Designing a minibinder against a Gimesia carboxypeptidase regulatory-like domain

The target is a carboxypeptidase regulatory-like domain-containing protein from Gimesia, or possibly one domain of it: MRNHVLFLFSAIILLGTSCNGAPDDTPKTVEVTGIITMKDKPISGASVVFMPESGPSAIGITDASGAYALKTGKVIGATPGQHVVTITSGGETPMPGTEEAKSDKTKPEIPVDYGDPKKSGLTANVKASGNNKFDFKLN

The starting design is a helical minibinder of 92 residues: SEKYYLIIKLSDVLDDIQKFIMKGMDAKLDEESIKEILKVIEESAPYFDDEEEEEALVNMVKNNSKNKLKFVILYNILYEIKQYIKKEELSQ

The predicted pose of the binder on its target:
């Protein structure tokens, strides 16, 4: 008799717990790192962008070893899910106020198609947990 | 409310910027899109941390910059502003 009362109470709670509360719009990110090479050589100063289906992109810049770590604004990492990845030549900064207008006559080290979201062919599936390391071997 | 109106405008402009970025390196904003983006930046002025940052973004949009990374940065800033306004509305 007492166990049946507890069972009925649990069933009532389950019916009332369908939560449609206010959405949490704070982006939850996970750490994302990796190494970029071009023809098996590390590339320093390359801008790496992970573009999700919706919401803000994550950006990183490669160091001298070709390693990058992503940030979404000031927050470490990228949102989980599928991303289109672009990689562009070094020397650019993501900061607003940087002059764009310099004519650069030097040949880019990275083929320009890798910087085009439509043509890069680079993707990453960022997992909500676990190790998110994405290395890109460009040719 | 006035804030709800700005949230709607931010959502529309964010959609337009994302579509523009994804069209690839050869795409350009048309005059109407430039005017709409600039108007939303101006209306969002109270929420910018830095006048220099706002001015740089305005100039980038006016000049129809070829640097898609700057448009990604613009998207991220406007997205953060939208989320801030939404959180402010929920606390009221």
């Amino acid at each position: 008799m007492r166990n049946h009362v507890l069972f009925l109470f649990s069933a009532i709670i389950l019916l009332g717990t369908s939560c449609n509360g206010a959405p949490d719009d704070t982006p939850k990110t996970v750490e994302v790192t990796g190494i970029i090479t071009m023809k098996d050589k590390p590339i320093s100063g390359a801008s790496v962008v992970f573009m999700p289906e919706s919401g803000p992109s994550a950006i990183g810049i490669t160091d001298a070893s070709g390693a990058y770590a992503l940030k979404t604004g000031k927050v470490i990492g990228a949102t989980p899910g599928q991303h289109v990845v672009t990689i562009t030549s070094g020397g650019e900064t993501p900061m607003p106020g940087t002059e764009e207008a310099k004519s650069d006559k030097t040949k880019p080290e990275i083929p320009v198609d890798y910087g085009d979201p439509k043509k890069s062919g680079l993707t990453a599936n960022v997992k909500a947990s676990g190790n998110n390391k994405f290395d890109f071997k460009l040719n | 409310s006035e804030k709800y109106y700005l949230i709607i405008k931010l959502s529309d402009v964010l959609d337009d910027i994302q579509k523009f970025i994804m069209k690839g390196m050869d795409a350009k904003l048309d005059e109407e899109s430039i005017k709409e983006i600039l108007k939303v930046i101006e209306e969002s002025a109270p929420y910018f941390d830095d006048e220099e940052e706002e001015e740089a973004l305005v100039n980038m949009v006016k000049n129809n910059s070829k640097n898609k990374l700057k448009f990604v940065i613009l998207y991220n800033i406007l997205y953060e502003i939208k989320q801030y306004i939404k959180k402010e509305e929920l606390s009221q």

The site consists of target loops around strands bearing Met51 and Ile59. Binder helix 1 and the following loop meet target Met51, Glu53, Asp116 and Pro117, while helix 3 rests on Pro96. Helix 4 runs past target Pro94, Ile59 and the Gly55–Ser57 loop to Asp25.

Every structure and binding outcome here is computed, not measured. Each variant is built on the best design so far and compared with it, and its substitutions are carried forward only where stated.

1. The first variant is L57P/S65N/K70Y/V72P. Binder Leu57 packs on target Pro96, Lys70 grazes Glu100, Val72 lies near Val49 and Met51, and Ser65 has no lasting contact. By the model, the variant is far less likely to bind, and no reliable complex emerges. Proline cannot donate a backbone hydrogen bond, so introducing it into helices 3 and 4 probably distorts both.

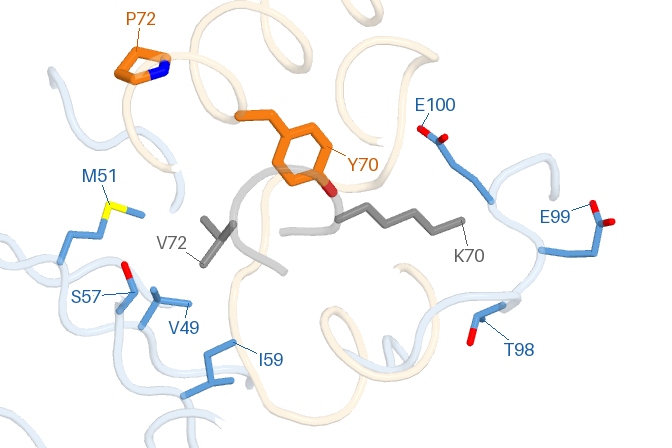
V72P and K70Y, overlaid on the earlier pose near target Val49, Met51 and Glu100, with old side chains gray, new ones orange and target residues blue. Only one of the repeated predictions is pictured each time, with dashes for its possible hydrogen bonds; a bond that most other predictions lack is treated as absent in the text.

2. In G24T/D49S/E80F, binder Gly24 starts out brushing target Asp116 and Lys118, Glu80 brushes Gly73, and Asp49 is out of contact. This variant ranks far lower and has no dependable placement on the target. A branched threonine may fit poorly in a loop that uses glycine's flexibility, although the other substitutions could contribute.

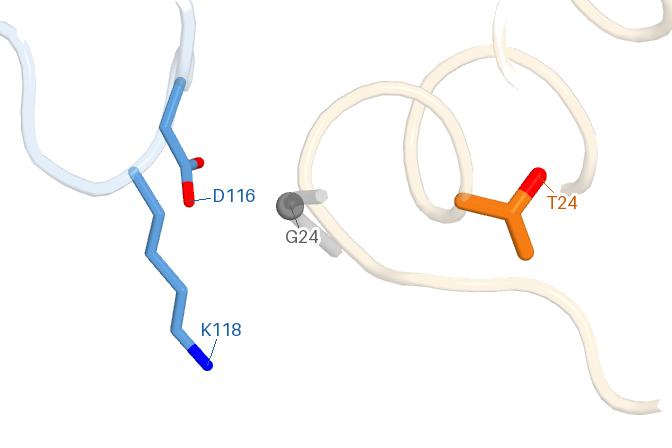
G24T, overlaid on the earlier pose beside target Asp116 and Lys118.

3. S65W/K66R/K86P changes two noncontacting loop residues and binder Lys86, which forms a salt bridge with target Asp25. A much weaker binder is expected. The bridge disappears and the binder shifts, taking helix 3 off target Pro96. Proline may do double harm, removing a charge and disturbing helix 4.

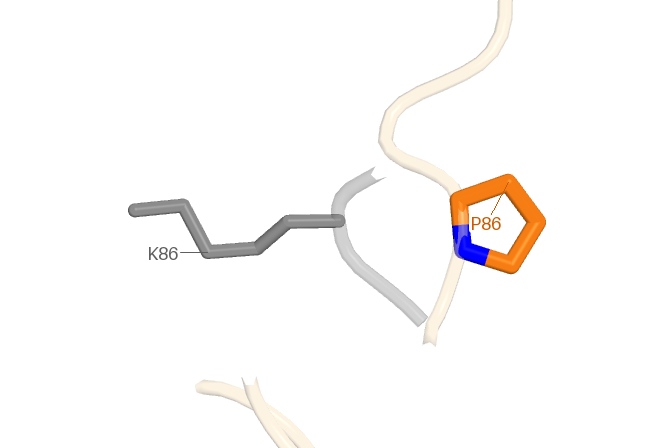
K86P, with the old binder overlaid on the new pose and no target residue close enough to draw.

4. A56V/L69Q/I73V alters a nonpolar patch, where binder Ala56 packs on target Pro96, Leu69 on Ile59 and Pro94, and Ile73 on both prolines. The variant ranks lower. In the shifted complex neither valine keeps a steady contact, and Gln69 only skims target Ser47, Val49 and Thr88. The likely cost is packing lost with nothing to replace it.

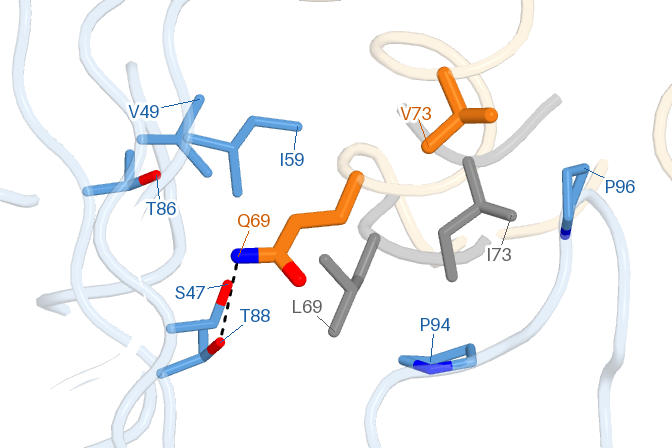
L69Q and I73V near target Ile59, Thr88, Pro94 and Pro96.

5. Next comes I21E/E53T/A56P. Binder Ile21 packs on target Met51, while binder Glu53 and Ala56 lie against Pro96. The model finds this combination less likely to bind. Glu21 and Pro56 keep those partners, but Thr53 does not, and a shift pulls binder Ile73 off the target prolines. A charge against methionine and a proline within helix 3 are both plausible liabilities.

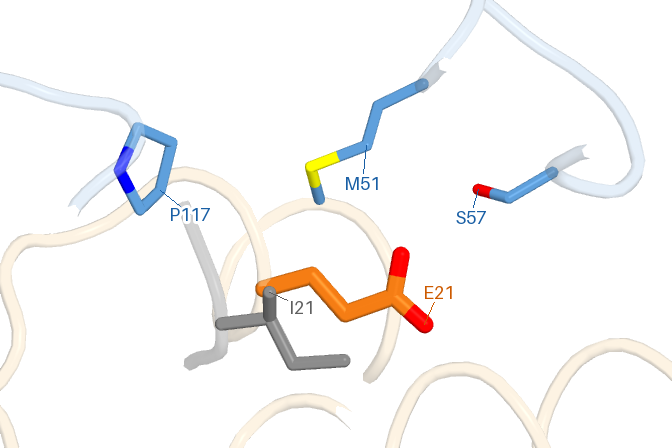
I21E near target Met51, Ser57 and Pro117.

6. M25D/S33K/I41L/Q83L replaces binder Met25, which packs on target Asp116 and hydrogen-bonds to it through the backbone, and Gln83, which bonds to the backbone of target Asp25. Ser33 and Ile41 make no contact. The ranking is essentially unchanged, and the starting design is kept. The new aspartate preserves the backbone bond but brings like charges together, while Leu83 packs on target Asp25. Small gains and losses may cancel.

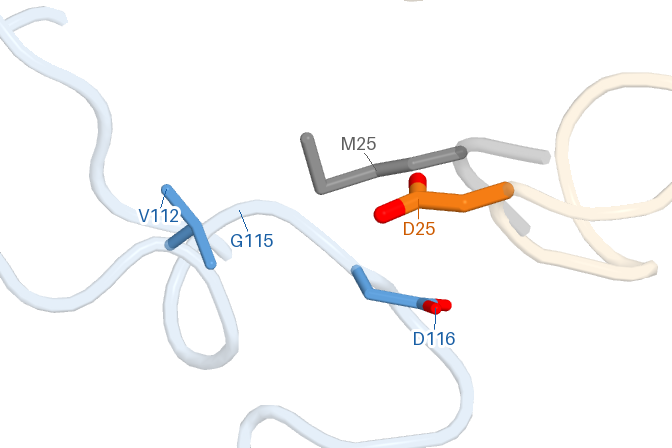
M25D beside target Gly115 and Asp116.

7. Y75L/Y79L/E80Y changes binder Glu80, at the margin, and two tyrosines that pack on target Gly55 and Pro56. Tyr75 also hydrogen-bonds to the Gly55 backbone. The variant is expected to be a far weaker binder, with no credible docked structure. Flat aromatic rings suit glycine and proline surfaces, and leucine offers neither a ring nor a hydroxyl, which may explain the loss.

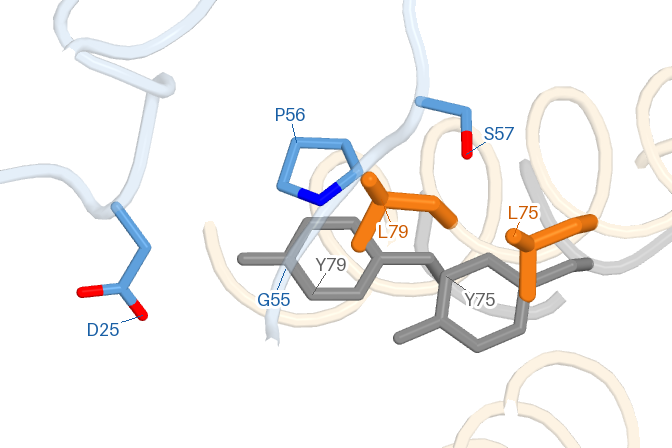
Y75L and Y79L near target Gly55, Pro56 and Ser57.

8. M25N/E53Q/K70Q puts amides in place of binder Met25 (on target Asp116), Glu53 (on Pro96) and Lys70 (near Glu100). It ranks higher and becomes the best design so far. Asn25 keeps the Asp116 contacts and adds a hydrogen bond to the backbone of target Gly115. Gln53 has no steady partner, Gln70 just reaches Thr93, and binder Leu57 and Ile73 lose their proline packing. The new bond, made without adding charge beside Asp116, is a plausible source of the gain, though it is not tested alone.

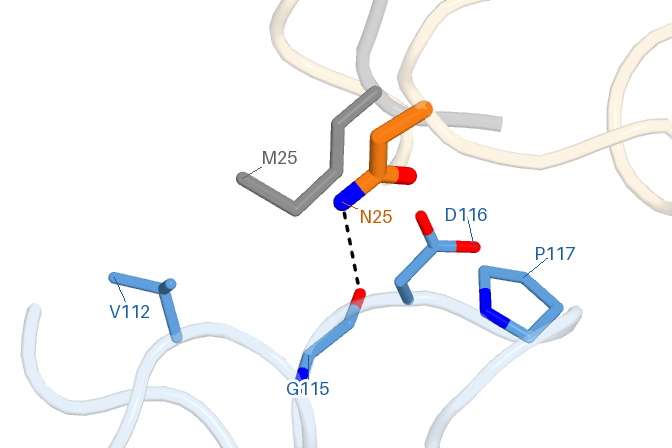
M25N near target Gly115, Asp116 and Pro117.

9. N67H/V72I/E80I involves only light contacts: binder Asn67 with target Thr93, Val72 with the surface around Val49 and Met51, and Glu80 with Gly73. Binding is less likely, by the model. Ile72 does pack on Val49 and Met51, but the binder moves and its Lys87 loses a hydrogen bond to target Thr26. The extra bulk may displace helix 4, although the contacts give no clear explanation.

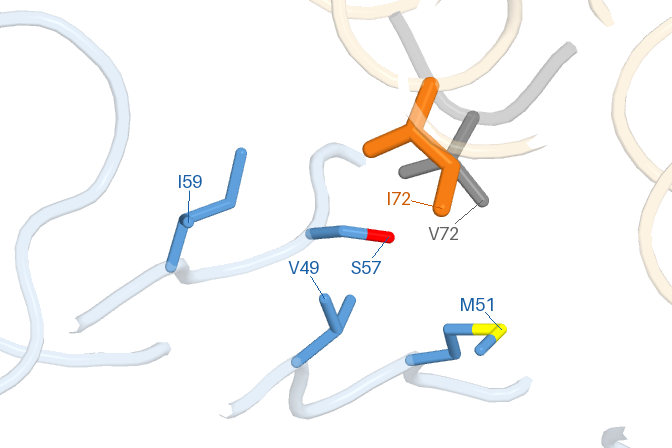
V72I near target Val49, Met51, Ser57 and Ile59.

10. In E52K/I73L/Y75W/L90N, binder Glu52 starts on target Pro96 and Tyr75 on Gly55 and Pro56, while Ile73 and Leu90 graze Ile59 and Asp25, respectively. The result ranks lower. The binder shifts, Leu73 packs on Ile59 and Pro94, and Lys52 and Asn90 are out of contact. Trp75 keeps the packing but not the hydrogen bond to Gly55, suggesting that the tyrosine hydroxyl matters.

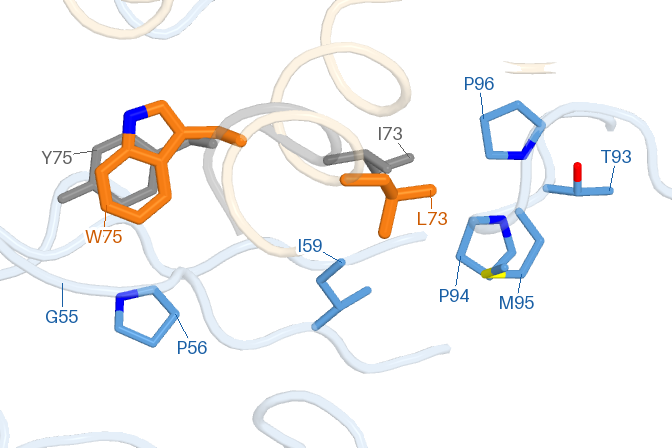
Y75W and I73L near target Gly55, Pro56, Ile59 and Pro94.

11. K3L/E52Q/L57Y/L69N changes binder Glu52, on target Pro96, and Leu69, now only skimming Ser47, Val49 and Ile59. Lys3 and Leu57 have no steady partners. This variant is expected to be a stronger binder and is carried forward as the best design so far. In an adjusted pose, Asn69 hydrogen-bonds to target Thr88 and packs on Thr93. Binder Gln52 and Ala56 meet Met95, and Tyr57, Met60 and Gln70 meet Pro96, while Leu3 makes no contact. A polar anchor and a fuller enclosure of the proline probably act together.

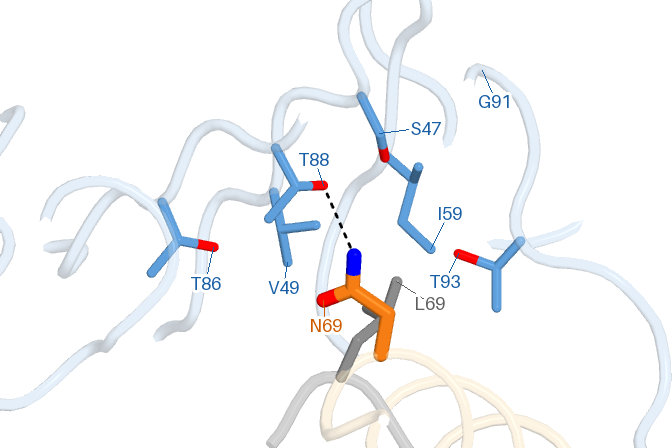
L69N near target Ile59, Thr88 and Thr93.

12. I21A/A56N/Y57E/Q70R replaces binder Ile21, on target Met51, and three residues around Pro96. Of these, Ala56 also touches Met95, and Gln70 hydrogen-bonds to the Pro94 backbone. The variant ranks far lower, and the model cannot place it reliably. Shortening Ile21 while surrounding a nonpolar proline with polar and charged groups probably weakens two parts of the interface at once.

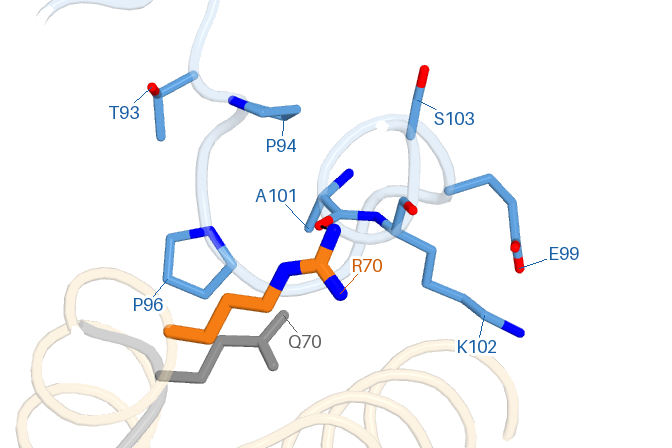
Q70R, overlaid on the earlier pose near target Pro94, Pro96 and Glu99.

13. G24S/N25D/N69L/Q83E exchanges binder Asn25 and Asn69, bonded to target Gly115 and Thr88, along with Gly24 and Gln83, which lie near target Asp116 and Asp25. A weaker binder is predicted. Ser24 bonds to Asp116 and Leu69 packs on Ile59, but both asparagine side-chain bonds are gone. The binder shifts, and its Asp26 loses a salt bridge with target Lys119. Aspartate at position 25 was tolerated in variant 6, so the missing bonds may matter more than repulsion from Asp116.

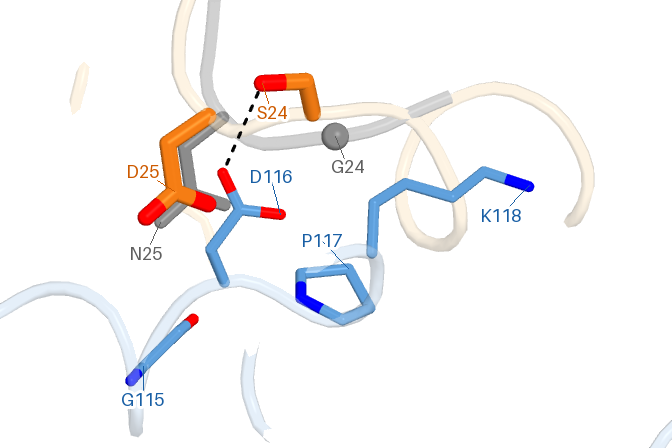
N25D and G24S beside target Gly115, Asp116 and Lys118.

14. Y4F/Q83H/L90M changes binder Gln83, which grazes target Asp25, and two residues with no steady contact. The variant is about as likely to bind, by the model, and is not carried forward. His83 packs on target Asp25 and binder Tyr79 gains contact with Gly55, but these additions at the rim seem to count for little.

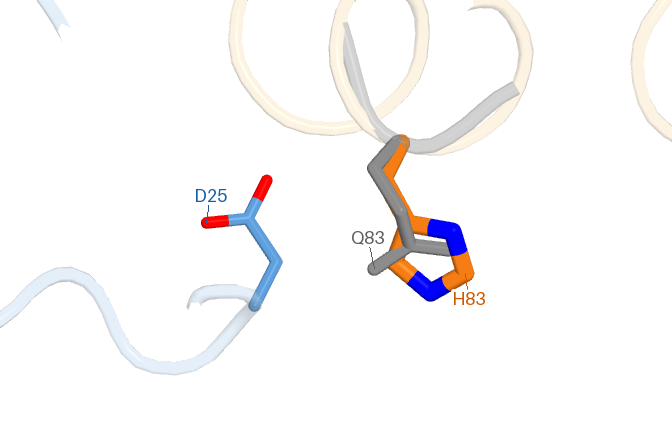
Q83H beside target Asp25, with the old binder overlaid on the new pose.

15. G24A/I73V/Y75W acts on binder Gly24 (near target Asp116 and Lys118), Ile73 (on Thr93) and Tyr75 (bonded to Gly55). It ranks far lower. Ala24 packs on Lys118 and Val73 on Pro94, while Trp75 retains only Pro56. The binder shifts and loses its links to target Glu53, Pro117 and Lys119. The tyrosine bond is again missing, and even a methyl group at position 24 may unseat the loop.

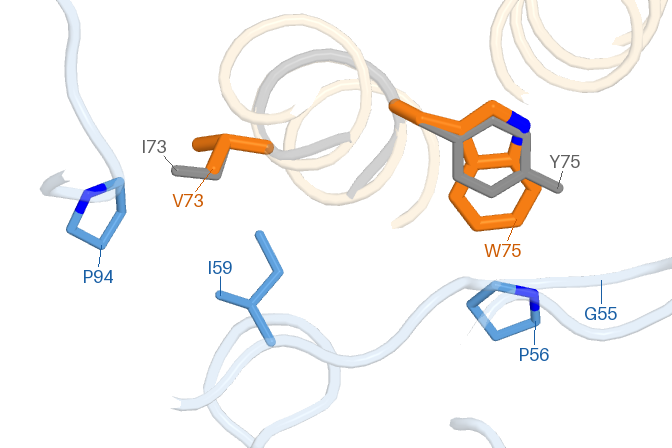
Y75W and I73V near target Gly55, Pro56 and Pro94, with the old binder overlaid on the new pose.

16. N25D/A56M/Q70N/Y79R spans the site: binder Asn25 bonds to target Gly115, Ala56 packs on Met95 and Pro96, Gln70 bonds to Pro94, and Tyr79 packs on Pro56. The model considers binding much less likely and finds no trustworthy arrangement. Methionine may crowd the target loop, asparagine may fall short of Pro94, and arginine lacks an aromatic ring, but these effects cannot be separated from that of N25D.

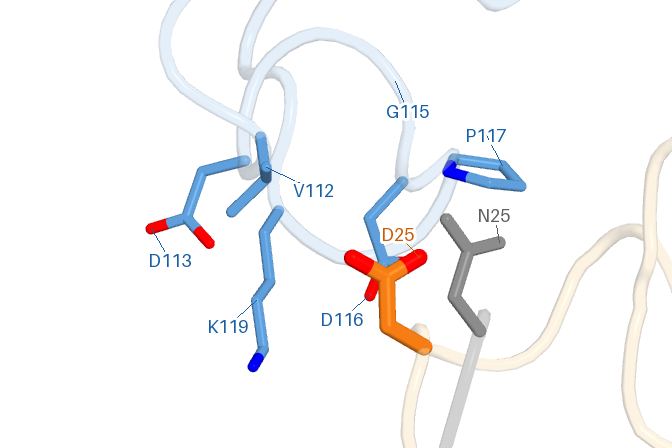
N25D, overlaid on the earlier pose near target Asp113, Gly115 and Asp116.

17. In S1T/D26S/M60I/I73F, binder Asp26 initially pairs with target Lys119, Met60 packs on Pro96 and Ile73 on Thr93, while Ser1 is free. The expectation is a weaker binder. Ile60 stays on Pro96, and Phe73 spreads across Ile59 and the Thr93–Pro96 loop. However, the salt bridge is lost, and a shift separates binder Ala56 from Met95 and Gln70 from Pro96. The large ring may win its contacts at its neighbors' expense.

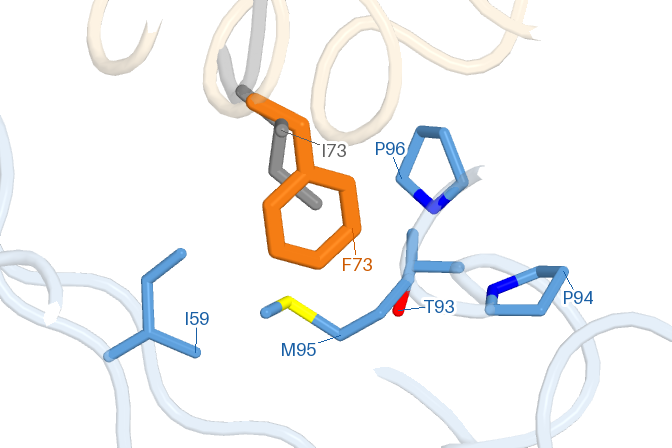
I73F near target Ile59 and the Thr93–Pro96 loop.

18. Y4K/Y57D/I73E/Y79F replaces binder Tyr57, Ile73 and Tyr79, which pack on target Pro96, Thr93 and Pro56, respectively, and the noncontacting Tyr4. This variant ranks lower. Phe79 packs on target Pro27, Gly55 and Pro56, but the new acidic residues make little or no contact, and binder Ala56 and Met60 slip off Pro96. Carboxylates are probably poor partners for this largely nonpolar loop.

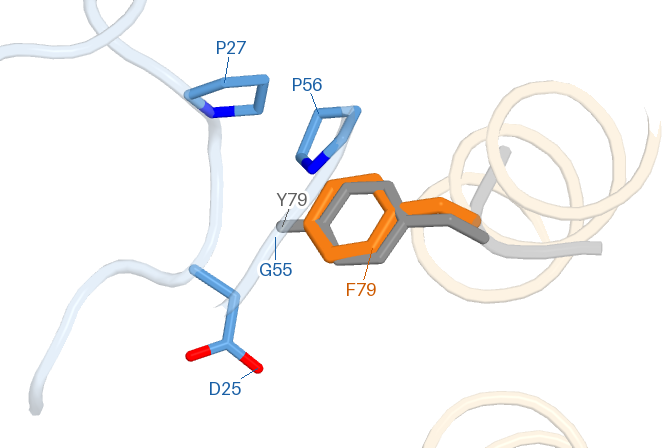
Y79F near target Pro27, Gly55 and Pro56.

The best design overall is variant 11, which combines M25N/E53Q/K70Q with K3L/E52Q/L57Y/L69N. It ranks higher than the starting design, and its interface is predicted with confidence. Its sequence is: SELYYLIIKLSDVLDDIQKFIMKGNDAKLDEESIKEILKVIEESAPYFDDEQQEEAYVNMVKNNSKNKNQFVILYNILYEIKQYIKKEELSQ

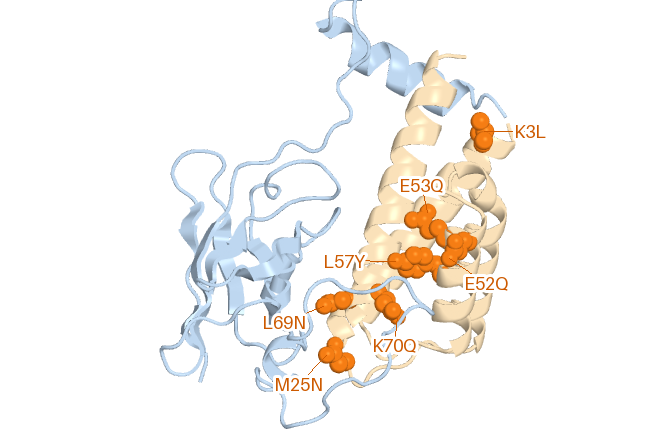
The final complex, with the target pale blue, the binder pale orange and side chains that differ from the start shown as orange spheres.

Because substitutions came in groups, the preferences at single positions are inferences. Around target Met95 and Pro96, the predictions favor an uncharged enclosure: a small Ala56, an aromatic Tyr57, a nonpolar Met60, and glutamines at binder positions 52, 53 and 70, the last bonding to the Pro94 backbone. Nearby, they favor Asn69 to bond with target Thr88 and a medium-sized Ile73 against Thr93. At the target's Gly55–Ser57 loop, they favor Tyr75 with its hydroxyl, an aromatic ring at position 79, and Asn76 for a bond to the target backbone.

On the other side of the site, the modelled interface relies on binder Gln18 bonding to the backbone of target Pro52 and Glu53, with nonpolar Ile21 and Met22 against Met51 and Pro117. The following loop fares best with Gly24, a neutral Asn25 beside target Gly115 and Asp116, and an acidic Asp26 opposite Lys119.

The predictions disfavor prolines within the binder's helices, any side chain at position 24, larger residues at 56, acidic groups at 57 or 73, and hydrophobic or aromatic replacements for Glu80. They also disfavor bulk that adds local contacts while displacing the rest of the interface.